Student: The target is a peptidase: MTHYRVLFERYDWDIEVCIIVENPNVQYILSRLKDLGCPDDVLHRAASRIENYENSGFTFTNQEEHKSIIVINRPDSAEEFIDTYNHEKNHVEMHICKEFGIDPYSEKAAYLSG

The starting nanobody, numbered sequentially, is: QVQLVESGGGVVQAGGSLRLSCAASGSNVSNHQMAWYRQAPGNVRRLVAAISPDGSSTNYEDSVRGRFTISRDNAENTVSLQMNSLKPEDTAIYYCNVLFTEGGGEVYMLSWGQGTQVTVSS

The predicted pose of the binder on its target:
């Protein structure tokens, strides 16, 4: 498993991206989710999703802390990785819009995506 | 912009009652799970009670079961916590939250209120 962090400095938003290729570190992911206040039922769903669904994404945001976690589970190709990552990243961008009162269809929101 | 505002906290004698309310604005919360957490001094924020979007399912921490009741009013975009038989160990800051769920249960955003103080005197 590989993980790295992305910082959106303008909004002080910290994104941890966990990429699972073959050997998931489920305990690491669950501990990071728990540190962000992830409820137990969501922790159980995340664990089940990692075990049972290839080519999948999972996103959790703590709006108060301006922190998000993206999990990319076992992409079969670079193309599938990019598609899943962009999908989950778009959700985080919508969470940022909700926090800062940004219209998701505005030019300001489009700048977040670019 | 999502905002959650708690109210109803205060100082009460042991054995007394309080009703907390949390009003959500900037987003409709009727399709999302809501909860009350509390944080005693020097401790982490812990779950007190949670309620499903339609109000049909509730979950309580063991120490409050039978004394506290979580309820929601989706027409008013609010969640409430009726607290009866209060004890000094219930003293804490009480926070409401909303768990926004998207993508068929694969995308979550947790939003918190600012908290309301509850102090139970002996």
């Amino acid at each position: 498993m590989t993980h790295y962090r992305v910082l959106f400095e303008r909004y002080d938003w910290d994104i941890e991206v966990c990429i699972i290729v073959e050997n998931p570190n489920v305990q690491y992911i669950l501990s990071r989710l728990k540190d962000l206040g992830c409820p137990d039922d969501v922790l159980h769903r995340a664990a089940s999703r990692i075990e049972n669904y290839e080519n999948s994404g999972f996103t959790f945001t703590n709006q108060e802390e301006h922190k998000s976690i993206i999990v990319i589970n076992r992409p079969d190709s670079a193309e599938e990785f990019i598609d899943t990552y962009n999908h989950e990243k778009n959700h985080v961008e919508m969470h940022i819009c909700k926090e800062f009162g940004i219209d998701p269809y505005s030019e300001k929101a489009a700048y977040l995506s670019g | 912009q999502v905002q959650l505002v708690e109210s109803g906290g205060g100082v009460v004698q042991a054995g007394g009652s309080l009703r907390l309310s949390c009003a959500a604005s900037g987003s409709n919360v009727s399709n999302h799970q809501m909860a009350w957490y509390r944080q005693a001094p020097g401790n982490v924020r812990r779950l007190v009670a949670a309620i499903s979007p339609d109000g049909s399912s509730t979950n309580y921490e063991d120490s409050v079961r039978g004394r506290f009741t979580i309820s929601r009013d989706n027409a008013e975009n609010t969640v409430s916590l009726q607290m009866n038989s209060l004890k000094p160990e219930d003293t804490a800051i009480y926070y409401c939250n909303v768990l926004f769920t998207e993508g068929g249960g694969e995308v979550y955003m947790l939003s918190w209120g600012q908290g309301t103080q509850v102090t139970v005197s002996s």

Tutor: All structures and binding effects here are predictions; no binder was made or tested.

Student: Binder Ser111, in CDR3, hydrogen-bonds to target Gln63. Does Ser111Asp undermine what the starting design does well?

Tutor: Yes, it is predicted to undermine it badly, leaving no reliable pose. Aspartate may be a poor replacement for that hydroxyl in this setting.

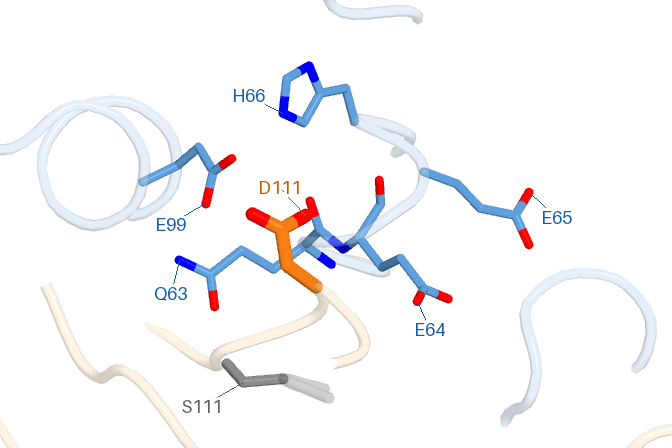
Ser111Asp overlaid on the earlier pose, with the old side chain gray, the new one orange, and target residues, including Gln63 and Glu64, blue. Only one of the repeated predictions is pictured each time, with dashes for its possible hydrogen bonds; the text counts only contacts that most of the models share.

Student: Binder Gln33, in CDR1, grazes target Asp41. In CDR3, Val107 rests against target Thr59 and His91, while Tyr108 contacts target Val42, Phe58 and Phe60 and hydrogen-bonds to target Arg45. Does Gln33Arg + Val107Tyr + Tyr108Phe raise, lower or preserve binding?

Tutor: It sharply lowers predicted binding, with no convincing complex. Crowding at 107 or the missing hydroxyl at 108 could contribute.

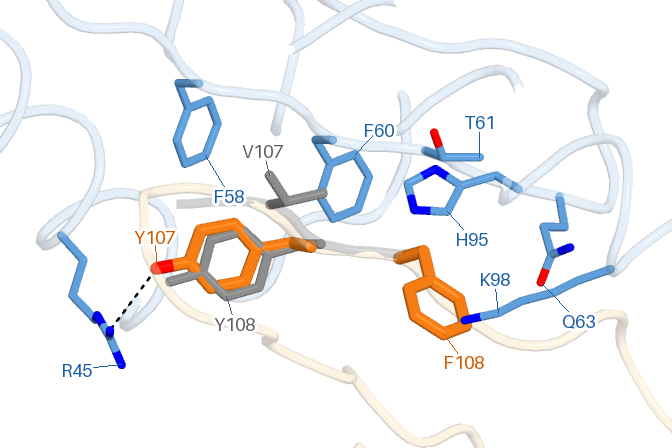
Val107Tyr and Tyr108Phe with target Arg45, Phe60 and His95.

Student: Binder Leu110 lies against target Gly37 and Phe60, sharing the latter with Tyr108. Does the Tyr108Phe + Leu110Arg mutant enhance binding?

Tutor: No, modelled binding falls steeply and the pose is uncertain. A charge probably suits leucine's nonpolar patch poorly, though neither substitution is isolated.

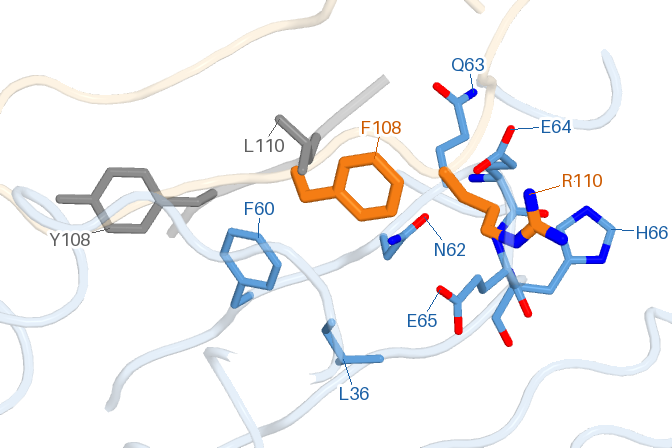
Tyr108Phe + Leu110Arg overlaid on the earlier pose, with target Leu36, Phe60 and Gln63.

Student: Binder Tyr108 also pairs its backbone with target Thr59 and Thr61. Does Tyr108Gln make a better binder?

Tutor: No, a far worse one is predicted, without a dependable pose. Glutamine could offer the same backbone bonds, so the tyrosine side chain likely matters, covering the target's hydrophobic Val42 and Phe60.

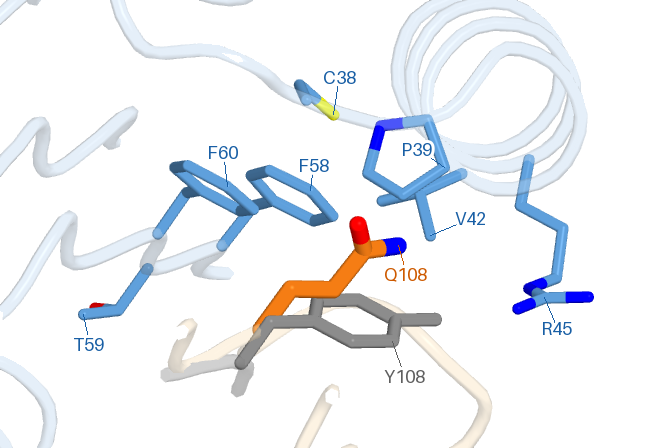
Tyr108Gln overlaid on the earlier pose, with target Val42, Phe58 and Phe60.

Student: Binder Glu106 forms a salt bridge with target Arg49 and a backbone bond with Thr59, near the target's negative Glu88. How does Glu106Asp affect affinity?

Tutor: It has no discernible effect on computed affinity. The shorter acid keeps the same contacts, which probably explains why. The starting design stays.

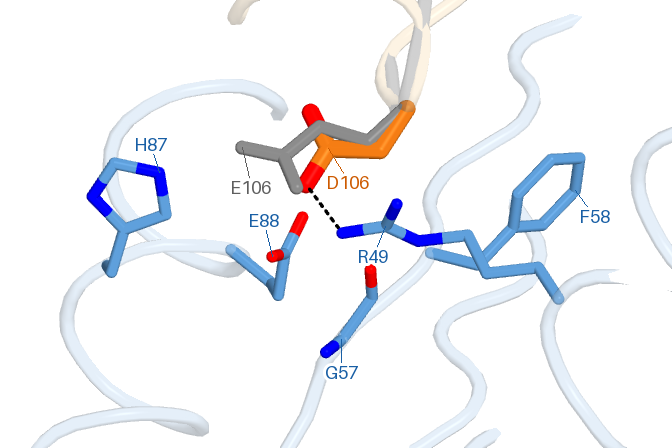
Glu106Asp with target Arg49 and Glu88.

Student: How would you rate Ser111Asn, which replaces the binder's hydroxyl partner for target Gln63 with an amide?

Tutor: Very harmful, the prediction suggests, with no trustworthy pose. Asparagine is neutral, so charge alone seems not to explain this design's preference for serine.

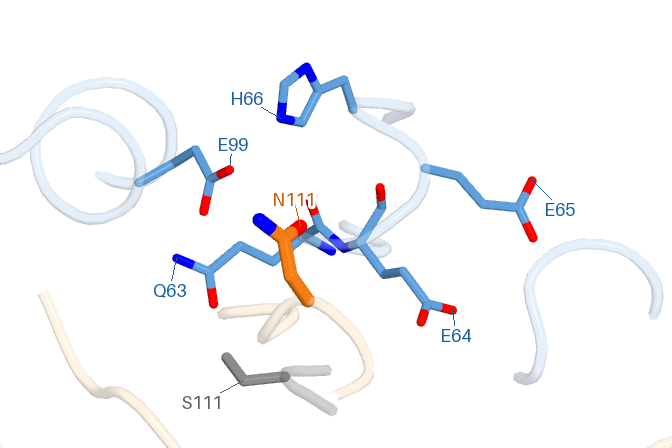
Ser111Asn overlaid on the earlier pose, with target Gln63 and Glu64.

Student: Binder Asn28, in CDR1, has no lasting target contact, and Val107 touches target Thr59 and His91. Does Asn28Asp + Val107Ser undermine the design?

Tutor: No, it is predicted to build on it, becoming the best design so far. Ser107 still touches target His91, and binder Ser27 gains a hydrogen bond to target Lys98, although salt bridges to target Lys98 and Arg49 disappear. A small polar residue may suit the histidine's surroundings, but either substitution could be responsible.

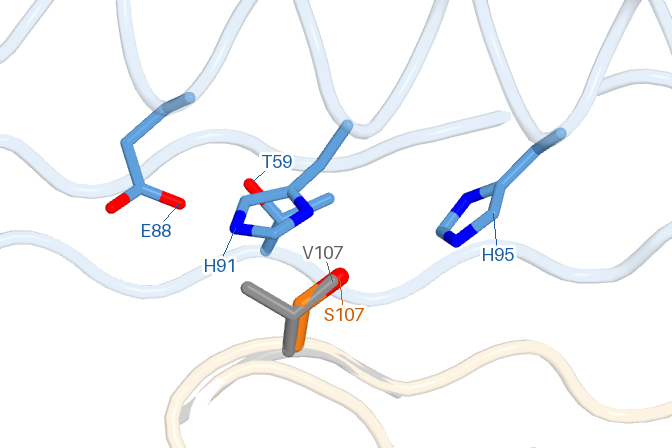
Val107Ser with target Thr59, His91 and His95.

Student: Binder Phe100 only brushes target Lys98, while Leu110 meets target Gly37 and Phe60. Does adding Phe100Trp + Leu110Phe raise, lower or preserve binding?

Tutor: It greatly lowers expected binding, and no clear pose emerges. Both side chains grow, so crowding is plausible.

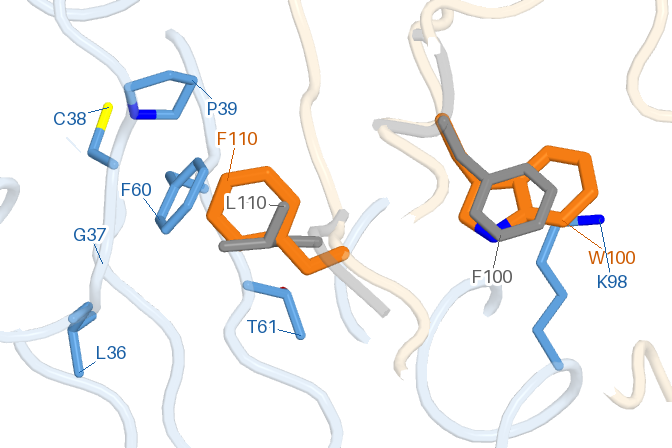
Phe100Trp + Leu110Phe with target Gly37, Phe60 and Lys98.

Student: Binder Glu106 now hydrogen-bonds to target His87 and His91, and Leu110 still meets target Gly37 and Phe60. Does Glu106Asp + Leu110Ala enhance binding?

Tutor: No, it reduces predicted binding. Asp106 keeps those bonds and Ala110 touches target Pro39 and Phe60, but binder framework residues Arg45 and Trp112 lose target Glu64. Alanine may underfill leucine's space and shift the binder.

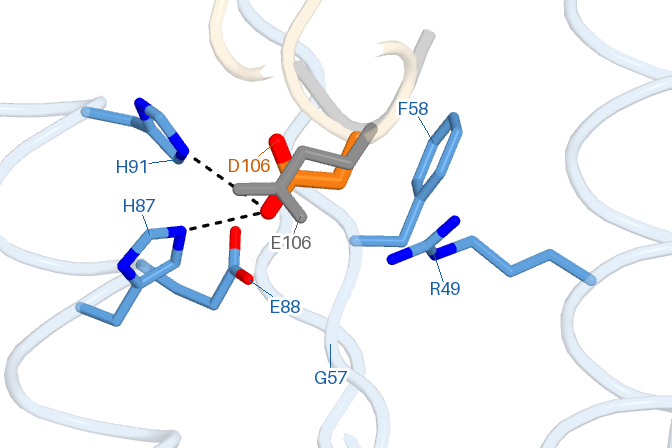
Glu106Asp with target His87, Glu88 and His91.

Student: Binder Met109 lies against target Thr61, Gln63, His95 and Lys98; Gln33 grazes target Asp41, and Ser111 bonds to target Gln63. Does Gln33Arg + Met109Lys + Ser111Asp make a better binder?

Tutor: No, a much worse one in the model. Arg33 gains a salt bridge to target Asp41, but Lys109 sits near the target's positive Lys98, and Asp111 almost leaves target Gln63. Repulsion and lost hydrogen bonds may outweigh the gain in this combination.

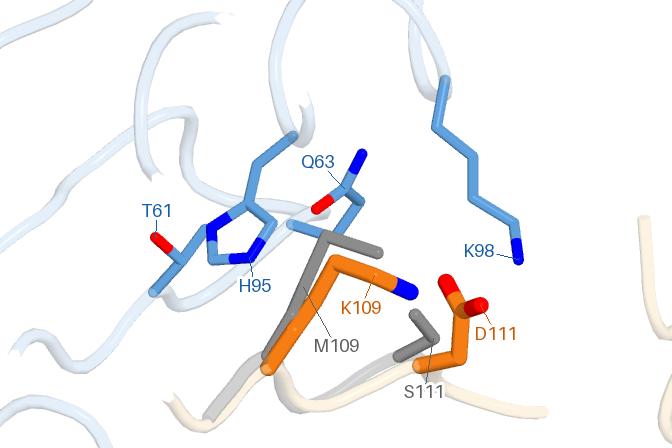
Met109Lys and Ser111Asp with target Gln63, His95 and Lys98.

Student: Binder Ser107 touches target His91, and Gln33 skims target Asp41. What does Gln33Asn + Ser107Leu do to affinity?

Tutor: Predicted affinity decreases sharply, with no settled pose. Like the earlier tyrosine, leucine may be too large for 107, though both mutants also changed position 33.

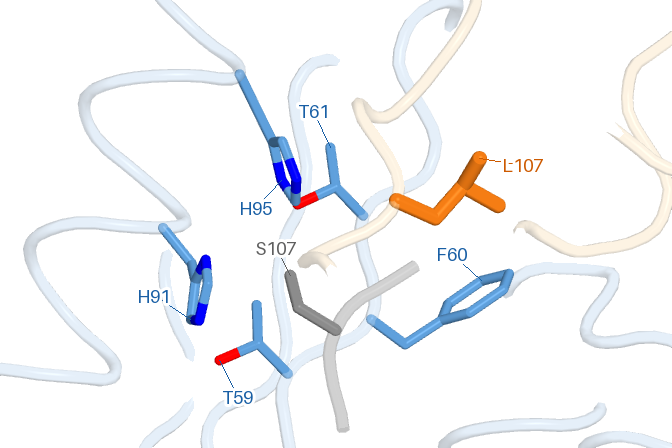
Ser107Leu overlaid on the earlier pose, with target Thr59, His91 and His95.

Student: Binder Glu106 bonds to target His87 and His91, Met109 reaches target Gln63, His95 and Lys98, and Ser111 bonds to that same glutamine. How do you rate Glu106Asp + Met109Lys + Ser111Asp?

Tutor: Most likely beneficial, by prediction, and all three carry forward. Asp106 keeps both histidine bonds and touches target Phe58. Lys109 contacts target Gln63 and His95, and Asp111 rests against target Gln63. Binder Glu102 regains its salt bridge with target Lys98, although Tyr108 loses target Arg45 and Phe58. Perhaps the shorter acid lets the loop accommodate the two new charges.

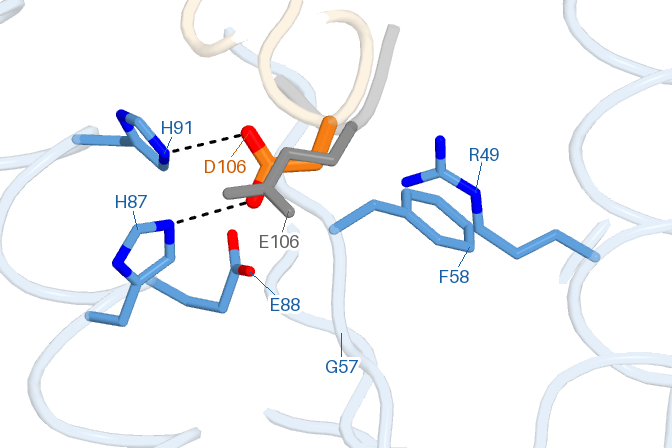
Glu106Asp with target Phe58, His87 and His91.

Student: With binder Asp106 at target His87 and His91, and Lys109 at target Gln63 and His95, does Asp106Ser + Lys109Arg undermine the best design so far?

Tutor: Yes, it is expected to undermine it severely. Ser106 keeps only the backbone bond to target Thr59, and Arg109 approaches target Lys98, which loses its salt bridge. Both missing bonds and repulsion could contribute.

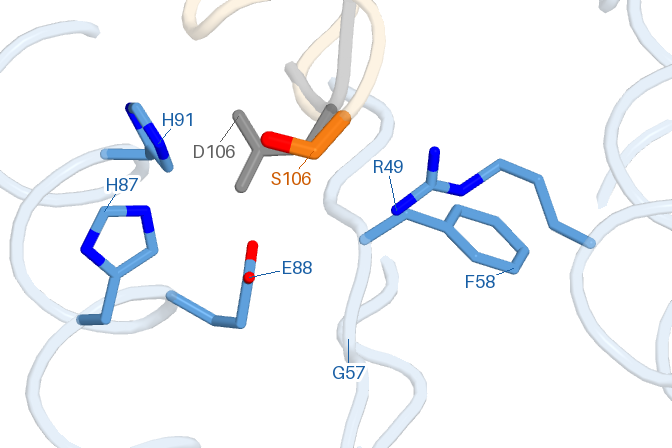
Asp106Ser with target Phe58, His87 and His91.

Student: Binder Asp106 holds those two histidines, and Leu110 covers target Gly37 and Phe60. Does Asp106Tyr + Leu110Arg raise, lower or preserve binding?

Tutor: It lowers computed binding drastically, leaving the placement unresolved. A bulky ring at a polar site and a charge at a nonpolar one both look mismatched.

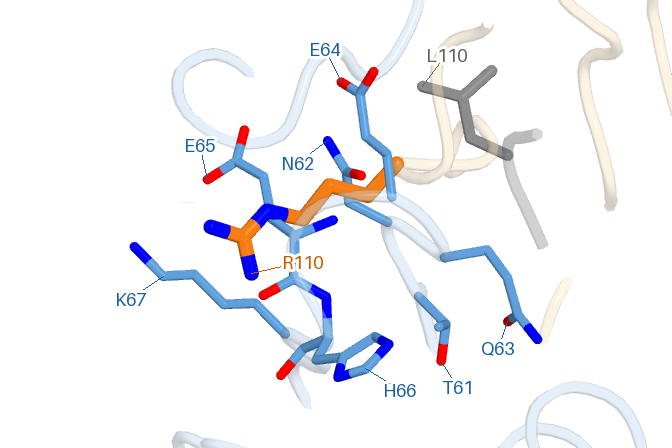
Leu110Arg overlaid on the earlier pose, with target Asn62, Gln63 and Glu64.

Student: Binder Asp106 also touches target Phe58. Does Asp106Trp alone enhance binding?

Tutor: No, predicted binding is greatly reduced, without a credible pose. Tryptophan probably cannot fit or replace the acid's hydrogen bonds.

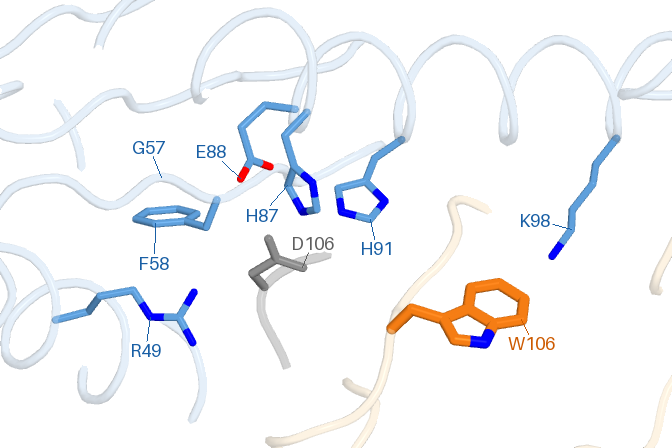
Asp106Trp overlaid on the earlier pose, with target Arg49, Phe58 and His87.

Student: Does Asp106Glu, restoring the binder's original acid beside target His87 and His91, make a better binder?

Tutor: No, a far worse one is predicted, with no assured pose. The two acids were interchangeable at the start, but this design depends on aspartate. Side-chain length apparently matters once the neighboring residues change.

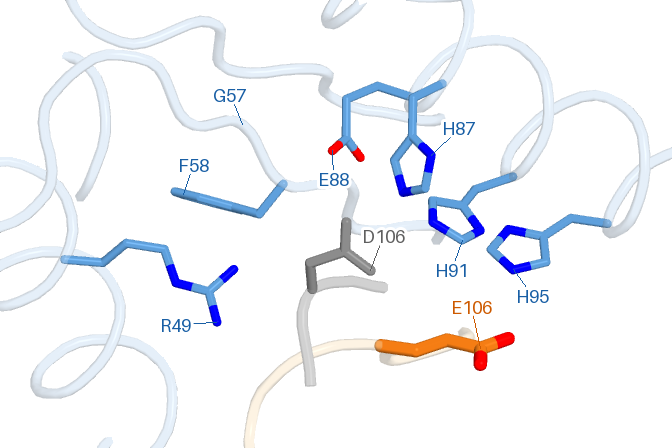
Asp106Glu overlaid on the earlier pose, with target His87, Glu88 and His91.

Student: Binder Gly103, in CDR3, hardly reaches target His91. How does Gly103His affect affinity?

Tutor: Modelled affinity increases, making this the best design so far. His103 rests against target His91, while Asp106 trades its contact with target Phe58 for a salt bridge to target Arg49. The ring probably supplies contact surface that glycine lacks.

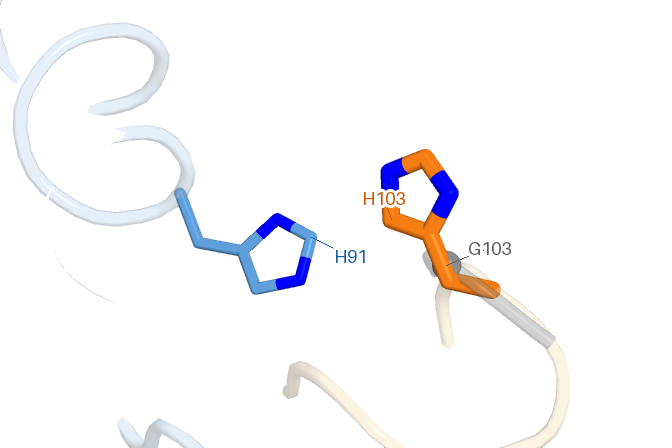
Gly103His with target His91.

Student: Binder Leu99 contacts target Pro39 and Phe60, and Leu110 contacts target Gly37 and Phe60. How would you rate Leu99Trp + Leu110Val?

Tutor: Very harmful, according to the prediction. The binder adopts a different pose, with Trp99 against target Ser56, Asp83, Thr84 and His87, and Val110 making no consistent contact. Reshaping the leucine pair probably spoils the fit around target Phe60.

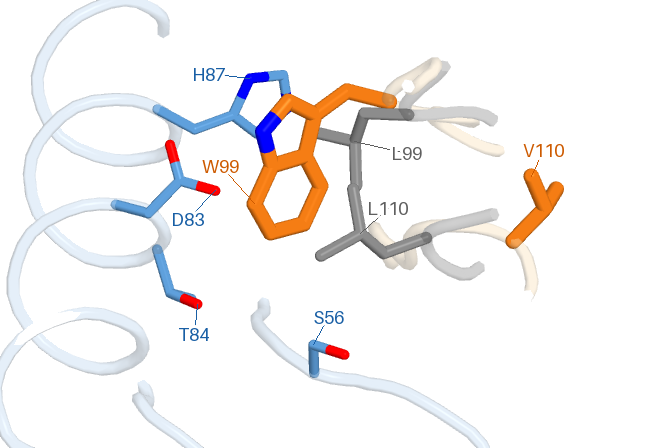
Leu99Trp + Leu110Val, with the old binder overlaid on the new pose beside target Ser56, Asp83, Thr84 and His87.

Student: Which design is best overall?

Tutor: The one carrying Asn28Asp + Gly103His + Glu106Asp + Val107Ser + Met109Lys + Ser111Asp. It is predicted to bind far better than the start, with a confidently modelled interface: QVQLVESGGGVVQAGGSLRLSCAASGSDVSNHQMAWYRQAPGNVRRLVAAISPDGSSTNYEDSVRGRFTISRDNAENTVSLQMNSLKPEDTAIYYCNVLFTEHGGDSYKLDWGQGTQVTVSS

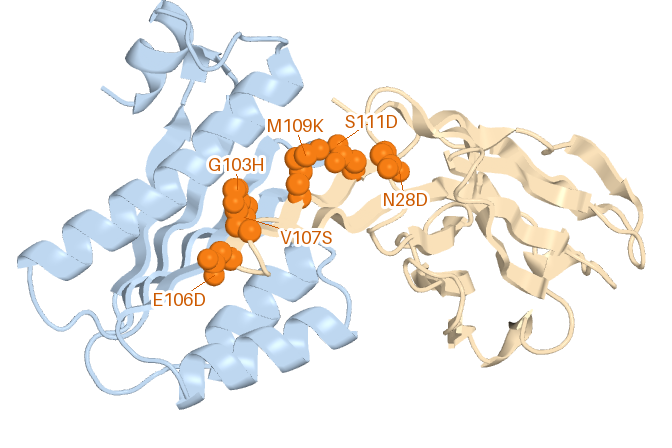
The final complex, with the target pale blue, the binder pale orange and the changed side chains as orange spheres.

Student: What does this target want from a binder?

Tutor: The predictions favor a CDR3 whose backbone at 106, 108 and 110 pairs with target Thr59, Thr61 and Gln63. Binder Leu99, Tyr108 and Leu110 form a hydrophobic cluster around target Phe60, while framework Arg45 and Trp112 hold target Glu64.

On the polar side, they favor histidine at binder 103 against target His91, a short acid at 106 near target Arg49, and probably a small residue at 107. Binder Lys109 and Asp111 are favored only alongside Asp106. They argue against bulk at 106 or 107, removing the ring at 108, and replacing Leu110, although that leucine was never changed alone.